The target is an Hpt domain-containing protein from Isoptericola, possibly just one domain of it.

Target sequence: MTGLDPLAAVARAWQDLIDGLEGDAPAVDRFATIWLELLPRRLTSCRRALARGDGELARVRLLSLHSSAVMLGLEDLARSTARCQAALDEDDPGLETARALARDVMVDAQEAAALVSAALGQGRWSKR

Starting nanobody, numbered sequentially along the chain: QVQLVESGGGLVQAGGSLRLSCAASGFTFSDATSGWYRQAPGKEREFVAAITVLRDSIYYADSVKGRFTISRDNAKNTVYLQMNSLKPEDTAVYYCAVLEWRSGGVYTIKFYWGQGTQVTVSS

A model of the two together, with the target as the first chain:
């Protein structure tokens, strides 16, 4: 197998967060749950900002997605948001390139939702 | 209205095999991320396996990797869990789960669960 299983990477990142919070696993579960609940709204806002050429709002939304992806160990999403941010910071052809790369962000976010859901099911977040 | 119905559970001796099925109505599995969870008596519900909608990525819990296989049959609108080399520790109620994305003008996300099917592995 080439490289680590994405679910294992998430689990490791969450354990690091738990350790940094002096063992407060419920806080990490709560953070991940809220992240999952807000994800659709954040993606919609980012897509709309890019579509209307609002680079400032798009940059804010991408930063939020990127930062949380890094914290949660969502490596593909962290990578695609970073690529989109870098494109947005360039003068030519910045915005157009960012719009094209946003497709990858949307796909990676949907994959990330599956990973976060799976990781929550390995912890104490269990019943509906 | 979405309904998920699991079947294929039962009693089996250690080392045996079972195949679970999850049939859906009110939605199409090719349009959603789906998977299996299980819950043993007195324990939290835990992740078993998933197959994703866009990239068909497949994930397994470490405890079942190499023994269980998730698959999807779009023609039958059904998701399967093939369970081989069963152990007493696999005894649980197994639940089909779906994460549905809608990506019209606004993204939304919905979660659905089945009623569960009992799997009992005797030693």
């Amino acid at each position: 197998m080439t490289g680590l299983d994405p679910l294992a990477a998430v689990a490791r990142a969450w354990q690091d967060l738990i350790d940094g919070l002096e063992g407060d696993a419920p806080a990490v579960d709560r953070f991940a749950t809220i992240w999952l609940e807000l994800l659709p709204r954040r993606l919609t806002s980012c897509r709309r900002a890019l579509a209307r050429g609002d680079g400032e709002l798009a940059r804010v939304r991408l930063l939020s997605l990127h930062s949380s992806a890094v914290m949660l160990g969502l490596e593909d999403l962290a990578r695609s948001t970073a690529r989109c941010q870098a494109a947005l910071d360039e003068d030519d052809p910045g915005l157009e390139t960012a719009r094209a790369l946003a497709r990858d962000v949307m796909v990676d976010a949907q994959e990330a939702a599956a990973l976060v859901s799976a990781a929550l099911g390995q912890g104490r977040w269990s019943k509906r | 209205q979405v309904q998920l119905v699991e079947s294929g559970g039962g009693l089996v001796q250690a080392g045996g095999s079972l195949r679970l099925s999850c049939a859906a109505s009110g939605f199409t599995f090719s349009d959603a991320t789906s998977g299996w969870y299980r819950q043993a008596p007195g324990k939290e519900r835990e992740f078993v396996a998933a197959i994703t909608v866009l990239r068909d990525s497949i994930y397994y819990a470490d405890s079942v990797k190499g023994r269980f296989t998730i698959s999807r049959d779009n023609a039958k609108n059904t998701v399967y869990l093939q369970m081989n080399s069963l152990k007493p520790e696999d005894t649980a109620v197994y639940y089909c789960a779906v994460l549905e994305w809608r990506s019209g003008g606004v993204y939304t996300i919905k979660f659905y669960w089945g009623q569960g099917t009992q799997v009992t592995v005797s030693s």

All structures and binding changes below are computed predictions, not laboratory observations.

Problem: Trial 1 makes Val53Pro/Gly105Asp in the starting nanobody. Val53, in CDR2, grazes target Gln110, and the backbone of Gly105, in CDR3, hydrogen-bonds to target Arg48. How does the variant compare?

Solution: It outperforms the start in silico and becomes the template, the running best on which further swaps are made. Pro53 has no steady contact, Asp105 bonds through its backbone to target Arg47, and binder Thr33 and Val106 gain packing. An acid near two arginines may help, as may stiffer loops, but neither swap is tested alone.

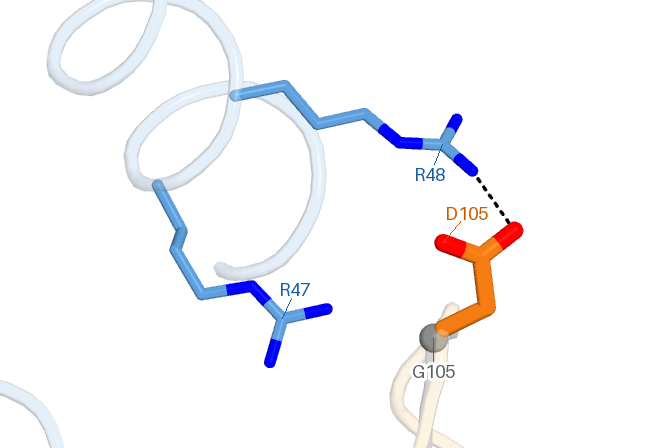
Gly105Asp beside target Arg47 and Arg48, with the old side chain gray, the new one orange and target residues blue. Each close-up shows one of several predicted models, with close polar atoms joined by dashes; only those that persist from model to model count as bonds in the text.

Problem: Binder Thr33, in CDR1, rests on target Ala114. Tyr107, in CDR3, lies against target Pro40, Leu43, Thr44, Arg47 and Met106, hydrogen-bonding to Thr44 and Arg47. What does Thr33Tyr/Tyr107Gln do?

Solution: The variant greatly underperforms in silico, so the template stays. Tyr33 adds contact with target Gln110, but Gln107 only skims target Thr44 and Arg48, and the nanobody shifts. Glutamine probably cannot replace the ring's broad packing surface.

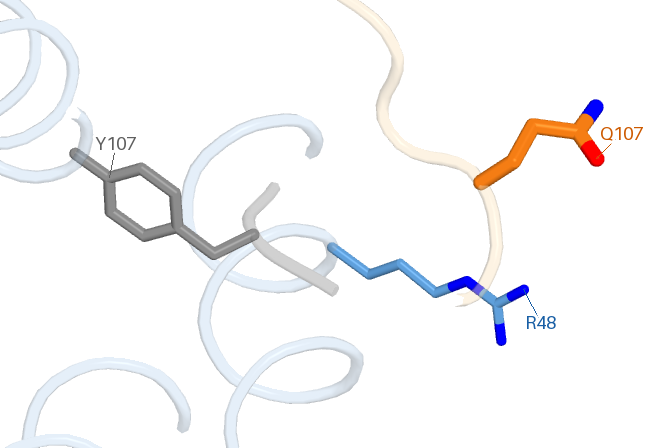
Tyr107Gln near target Arg48, with the old binder overlaid on the new pose.

Problem: Ser57, in CDR2, hydrogen-bonds to target Glu111, while Leu99, in CDR3, packs against target Ala113. How does Ser57Arg/Leu99Tyr fare?

Solution: It underperforms by a wide margin in silico and is dropped. Arg57 forms a salt bridge with target Asp76, and Tyr99 meets target Trp125, but both original contacts vanish, as does binder Phe111's contact with target Leu36. The longer side chains may overshoot sites that suit smaller ones.

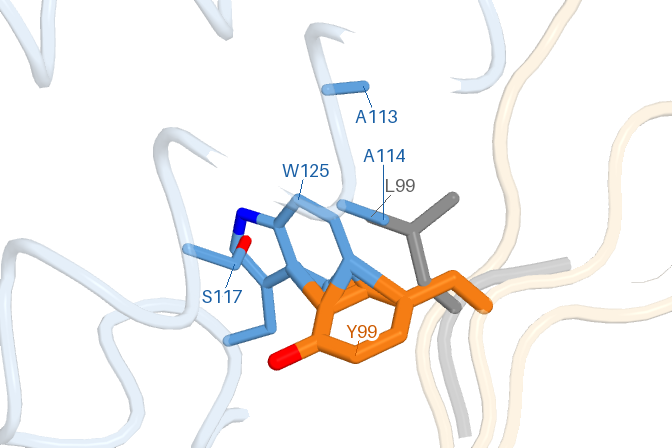
Leu99Tyr with target Ala113, Ala114, Ser117 and Trp125.

Problem: Tyr59, in CDR2, covers target Pro6 and Leu115 and hydrogen-bonds to target Glu111. Ser103, in CDR3, brushes target Gln110. What follows from Tyr59Pro/Ser103Ala?

Solution: The template is kept, as this pair badly underperforms in silico. No reliable pose emerges. The likelier cause is Pro59, which removes both ring and hydroxyl and could distort the strand.

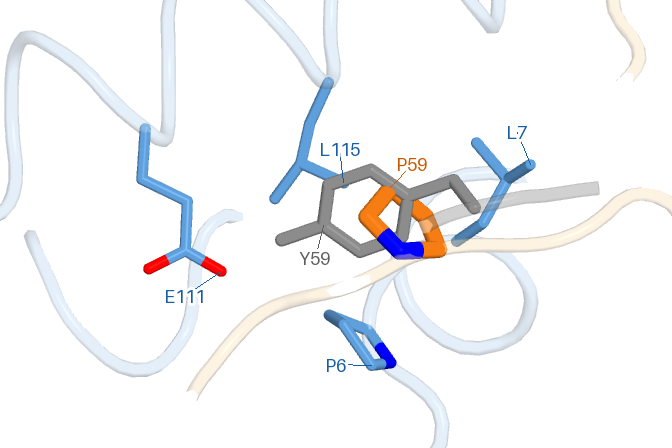
Tyr59Pro with target Pro6, Leu7, Glu111 and Leu115.

Problem: In CDR2, Thr52 packs against and hydrogen-bonds to target Glu111, and Leu54 touches target Val107 and Gln110. Trp101, in CDR3, spans target Leu39, Leu43, Gln110 and Ala113. What about Thr52Ser/Leu54Asn/Trp101Ser?

Solution: This variant heavily underperforms in silico and is discarded. Its placement is too uncertain to read contacts from. All three swaps remove nonpolar surface, and losing the tryptophan that bridges two target helices plausibly costs most.

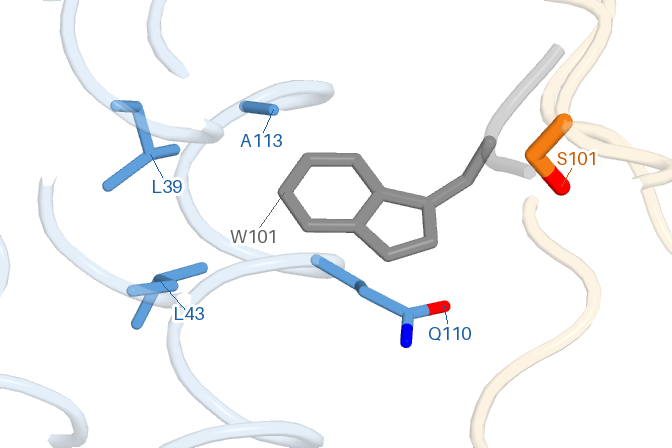
Trp101Ser overlaid on the template's pose, with target Leu39, Leu43, Gln110 and Ala113.

Problem: Binder Ser103 lightly touches target Gln110, and the backbone of Asp105 bonds to target Arg47. How does Ser103Gly/Asp105Glu compare?

Solution: It is about level with the template in silico and is not adopted. Glu105 keeps the backbone bond, Gly103 has no lasting contact, and binder Val106 leaves target Thr44. Either acid seems acceptable at 105, and the serine appears dispensable.

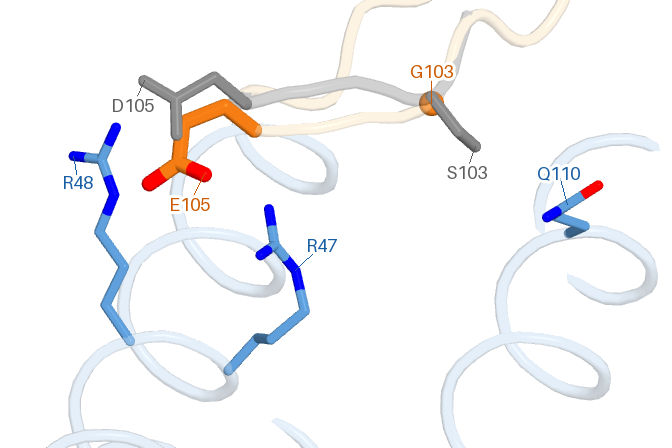
Ser103Gly/Asp105Glu with target Arg47, Arg48 and Gln110.

Problem: In CDR3, Leu99 sits against target Ala113 and Phe111 against target Leu36. What comes of Leu99Pro/Phe111Tyr?

Solution: The result underperforms severely in silico, leaving the template in place. The model finds no convincing way to dock it. Proline may bend the base of CDR3, although the added hydroxyl at 111 could also contribute.

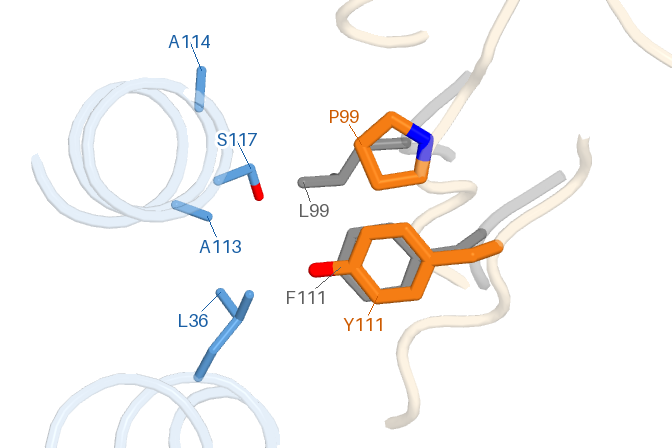
Leu99Pro/Phe111Tyr overlaid on the template's pose, with target Leu36, Ala113 and Ser117.

Problem: Binder Leu54 contacts target Val107 and Gln110, Leu99 contacts target Ala113, and Tyr107 fills the patch around target Leu43. How does Leu54Met/Leu99Tyr/Tyr107Arg do?

Solution: It is set aside after greatly underperforming in silico, with no trustworthy pose. Arg107 would put positive charge beside target Arg47 while giving up the ring. Tyr99 also featured in the loss in trial 3, so the cause may be shared.

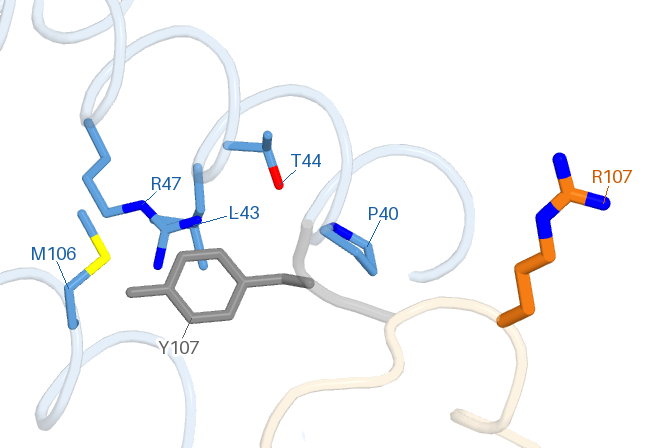
Tyr107Arg overlaid on the template's pose, with target Pro40, Leu43, Thr44, Arg47 and Met106.

Problem: Next to binder Tyr107, with its packing and bonds to target Thr44 and Arg47, Thr108 just reaches target Pro40. What is the effect of Tyr107Thr/Thr108Ser?

Solution: In silico it underperforms by far, and the template stands. Thr107 merely grazes target Pro40 and Arg41, and Ser108 holds no contact. Binder Asp105 loses its bond to target Arg47, and binder Arg55 its salt bridge to target Asp76. Threonine is probably too short to anchor the loop.

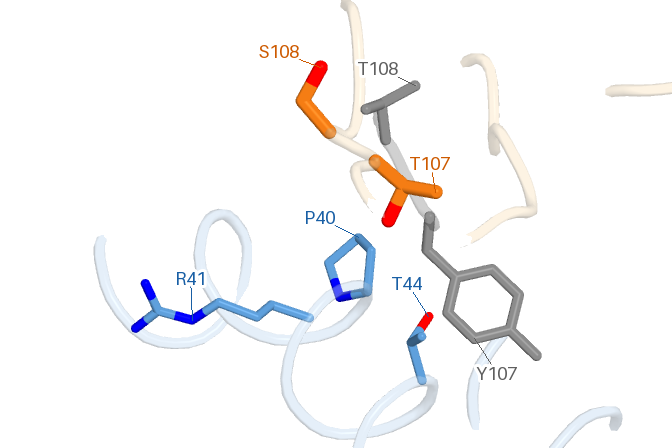
Tyr107Thr/Thr108Ser near target Pro40, Arg41 and Thr44, with the old binder overlaid on the new pose.

Problem: Binder Leu54 lies on target Val107 and Gln110, Ile109 in CDR3 on target Pro40, and Phe111 on target Leu36. Where does Leu54Glu/Ile109Ser/Phe111Thr land?

Solution: It markedly underperforms in silico and goes no further. Glu54 retains target Val107 and Ser109 retains target Pro40, but Thr111 has no steady partner. Small polar residues at 109 and 111 likely cover this nonpolar stretch of helix poorly.

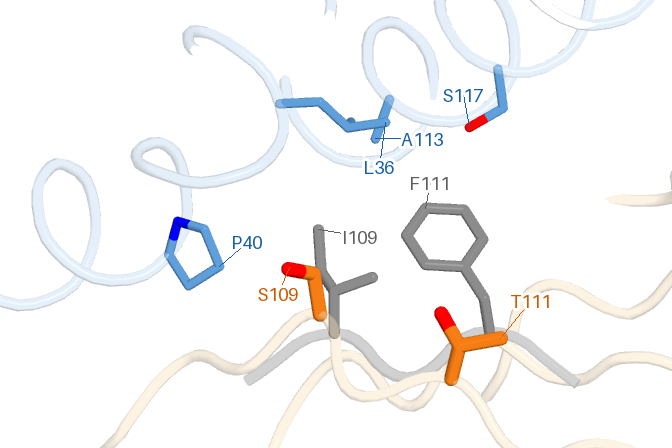
Ile109Ser/Phe111Thr with target Leu36, Pro40, Ala113 and Ser117.

Problem: At the tip of CDR3, Gly104 and Asp105 both hydrogen-bond to target Arg47 through their backbones. What happens with Gly104Met/Asp105Ser?

Solution: The template remains, since the pair underperforms steeply in silico. Both bonds disappear, with Met104 making no stable contact and Ser105 only brushing target Arg47. The turn may need glycine's flexibility, and the favorable negative charge is gone too.

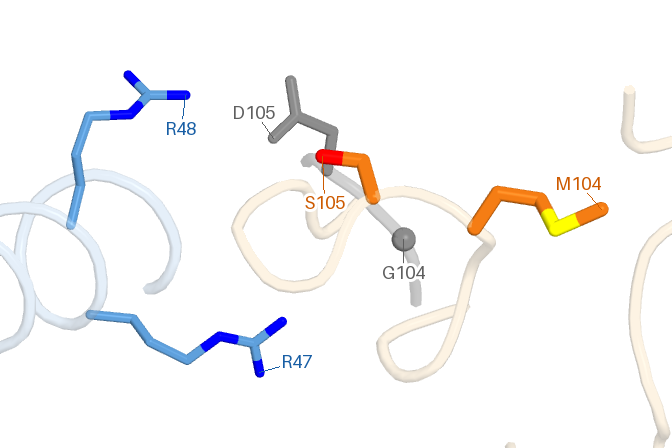
Gly104Met/Asp105Ser beside target Arg47 and Arg48.

Problem: Binder Thr108 skims target Pro40, and Ile109 packs against it. How does Thr108Ile/Ile109Arg turn out?

Solution: It underperforms drastically in silico and is not kept. No dependable pose is found. Arginine may suit the nonpolar site at target Pro40 poorly, though Ile108 cannot be cleared.

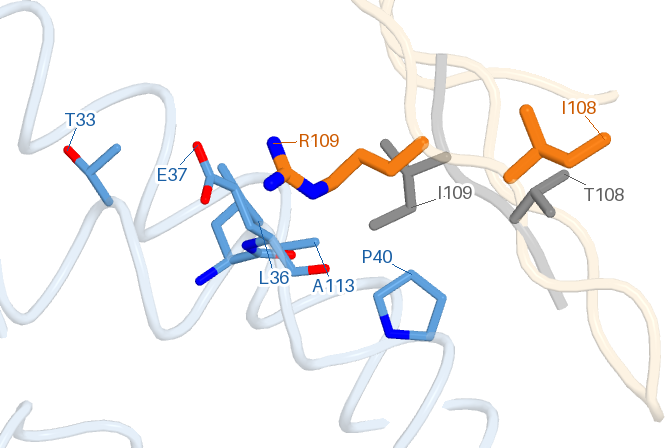
Thr108Ile/Ile109Arg overlaid on the template's pose, with target Leu36, Glu37 and Pro40.

Problem: In CDR3, Glu100 has no regular contact with the target, while Val106 leans on target Thr44. What does Glu100Leu/Val106Glu bring?

Solution: This variant outperforms the template in silico and replaces it. Leu100 still makes no steady contact, and Glu106 still packs against target Thr44, so the contacts do not explain the gain. Moving negative charge toward target Arg47 and Arg48 is one possible reason.

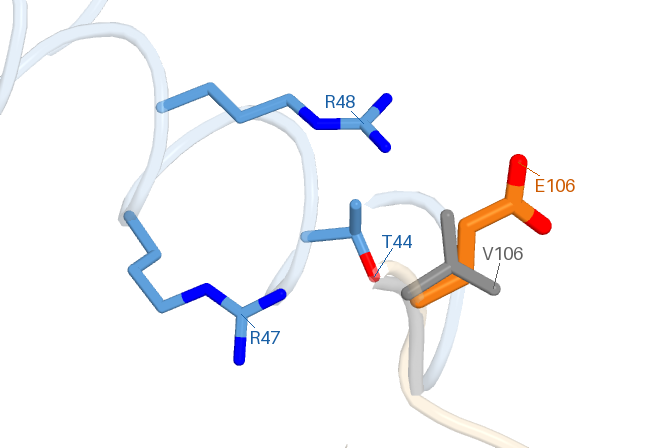
Val106Glu with target Thr44, Arg47 and Arg48.

Problem: Binder Tyr107 still covers target Pro40, Leu43, Thr44, Arg47 and Met106, and Thr108 grazes target Pro40. How does Tyr107His/Thr108Gln perform?

Solution: Greatly underperforming in silico, it leaves the template unchanged. His107 keeps the backbone bond to target Thr44 but packs against target Arg48 instead, and Gln108 only brushes those two. The pose moves, breaking bonds from framework Tyr37 and Phe47 to the target backbone. A smaller, more polar ring seems an inadequate substitute.

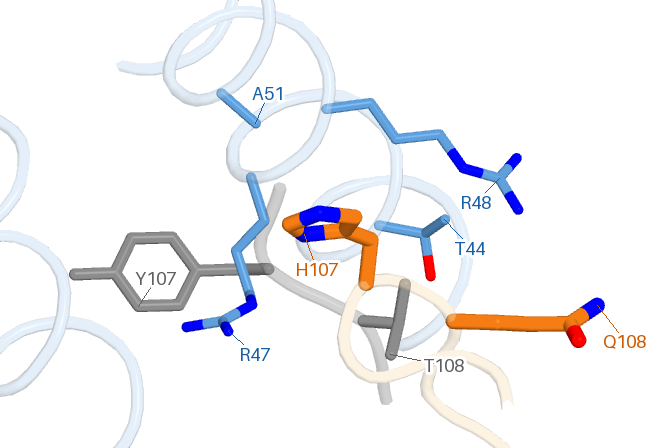
Tyr107His/Thr108Gln near target Thr44, Arg47 and Arg48, with the old binder overlaid on the new pose.

Problem: Binder Thr52 bonds to and packs against target Glu111, Gly104 bonds to target Arg47, and Tyr107 occupies its broad patch. What results from Thr52Asn/Gly104Tyr/Tyr107Asn?

Solution: The trio underperforms sharply in silico and is dropped. Asn52 keeps the hydrogen bond without the packing, Tyr104 finds no partner, Asn107 holds only target Arg47, and the nanobody shifts. Hydrogen bonds alone apparently cannot make up for lost packing, and replacing the glycine may add strain.

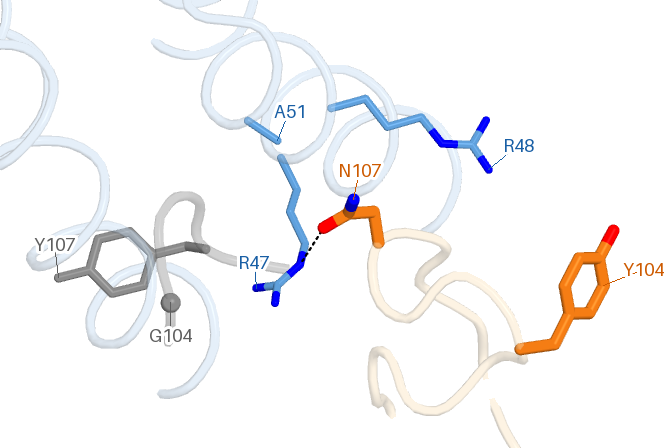
Gly104Tyr/Tyr107Asn near target Arg47, Arg48 and Ala51, with the old binder overlaid on the new pose.

Problem: Binder Leu54 touches target Val107 and Gln110, Arg102 in CDR3 has no steady contact, and Phe111 now meets target Leu36 and Ser117. How does Leu54Glu/Arg102Val/Phe111Trp compare?

Solution: It outperforms in silico and becomes the new template. Glu54 keeps only target Val107, Trp111 keeps only target Ser117, and Val102 has no steady partner. However, binder Trp101 gains packing against target Pro40, Met106 and Ala113, suggesting a better-seated CDR3. Glu54 also appears in trial 10, so that loss more likely came from positions 109 and 111.

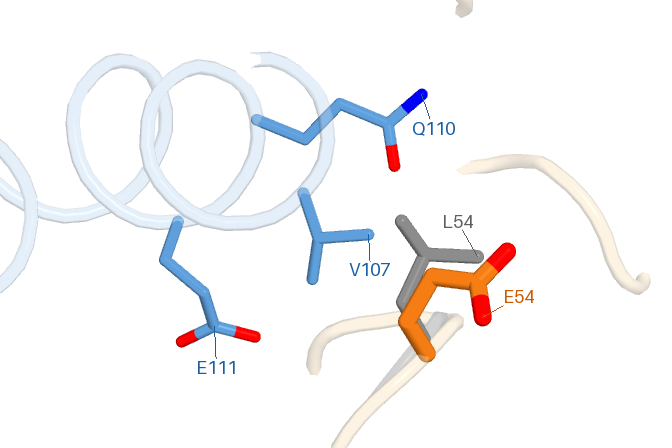
Leu54Glu with target Val107, Gln110 and Glu111.

Problem: Binder Pro53 makes no consistent target contact, and Thr108 only skims target Pro40. What does Pro53Asn/Thr108Ile do?

Solution: It strongly underperforms in silico, and the template is retained. Asn53 grazes target Gln110 and Ile108 grazes target Pro40, while binder Trp101 loses target Pro40 and Met106. The swapped residues' own contacts explain little, so an indirect change in loop shape is plausible.

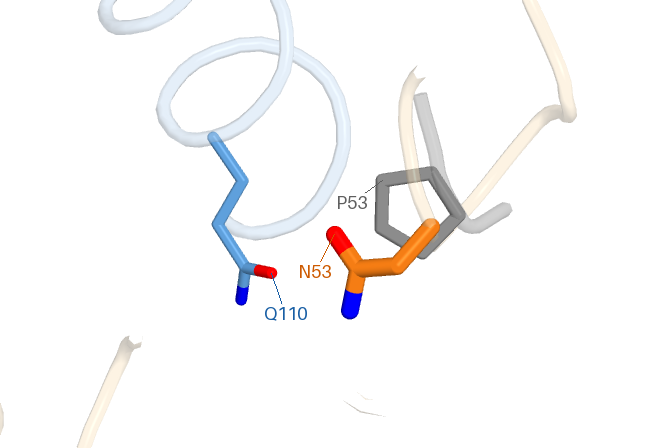
Pro53Asn beside target Gln110.

Problem: Binder Asp105 bonds through its backbone to target Arg47 and Arg48, Ile109 packs against target Pro40, and Trp111 against target Ser117. How does Asp105Gly/Ile109Met/Trp111His fare?

Solution: It underperforms by a large margin in silico and is not carried forward. Met109 spreads over target Leu36, Leu39 and Pro40, but Gly105 bonds only to target Arg47, and His111 makes just glancing contacts. Binder Trp101 also loses target Ala113. Giving up the acid and the large ring probably outweighs methionine's extra reach.

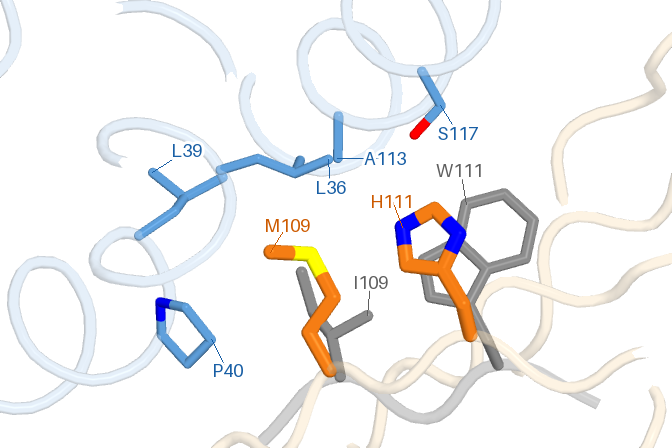
Ile109Met/Trp111His with target Leu36, Leu39, Pro40, Ala113 and Ser117.

The best design overall comes from trial 16 and carries Val53Pro/Leu54Glu/Glu100Leu/Arg102Val/Gly105Asp/Val106Glu/Phe111Trp. It far outperforms the start in silico, with a confidently predicted interface.

Final sequence: QVQLVESGGGLVQAGGSLRLSCAASGFTFSDATSGWYRQAPGKEREFVAAITPERDSIYYADSVKGRFTISRDNAKNTVYLQMNSLKPEDTAVYYCAVLLWVSGDEYTIKWYWGQGTQVTVSS

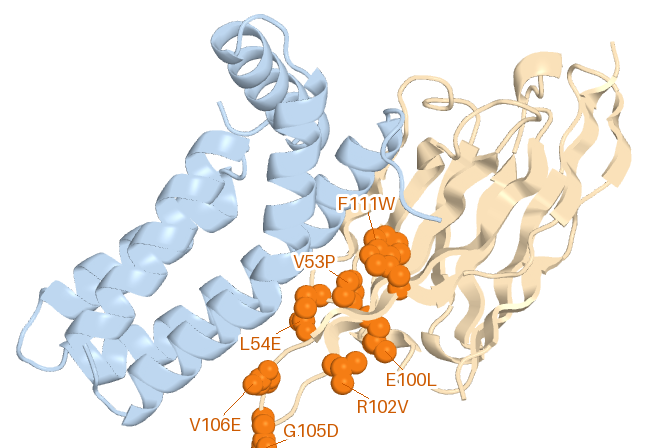
The whole final complex, with the target pale blue, the binder pale orange and side chains that differ from the start as orange spheres.

The predictions favor two large aromatic anchors in CDR3, Trp101 and Tyr107, over the target's largely nonpolar surface around Pro40, Leu43 and Met106. Every variant replacing either does far worse, though always alongside other swaps. Around them, the preferred binder residues are Leu99 against target Ala113, Ile109 against target Pro40, and phenylalanine or tryptophan at 111.

Near target Arg47 and Arg48, the model favors binder Gly104 followed by acids at 105 and 106. In the final design, the backbones of 104 and 105 hydrogen-bond to target Arg47, and Glu106 forms a salt bridge with target Arg48.

CDR2 meets an acidic patch. Binder Thr52, Ser57 and Tyr59 offer hydroxyls to target Glu111, and Arg55 pairs with target Asp76 and Asp108. The framework adds Phe47 against target Leu7, Ala118 and Gly121, Tyr37 bonded to target Ser117, and Lys65 paired with target Asp5.

The predictions argue against shrinking the aromatic anchors, adding bulk at 104, or placing proline at 59 or 99 or arginine at 107 or 109. They also favor keeping Pro53 and Thr108, which hardly touch the target but may shape the loops that do.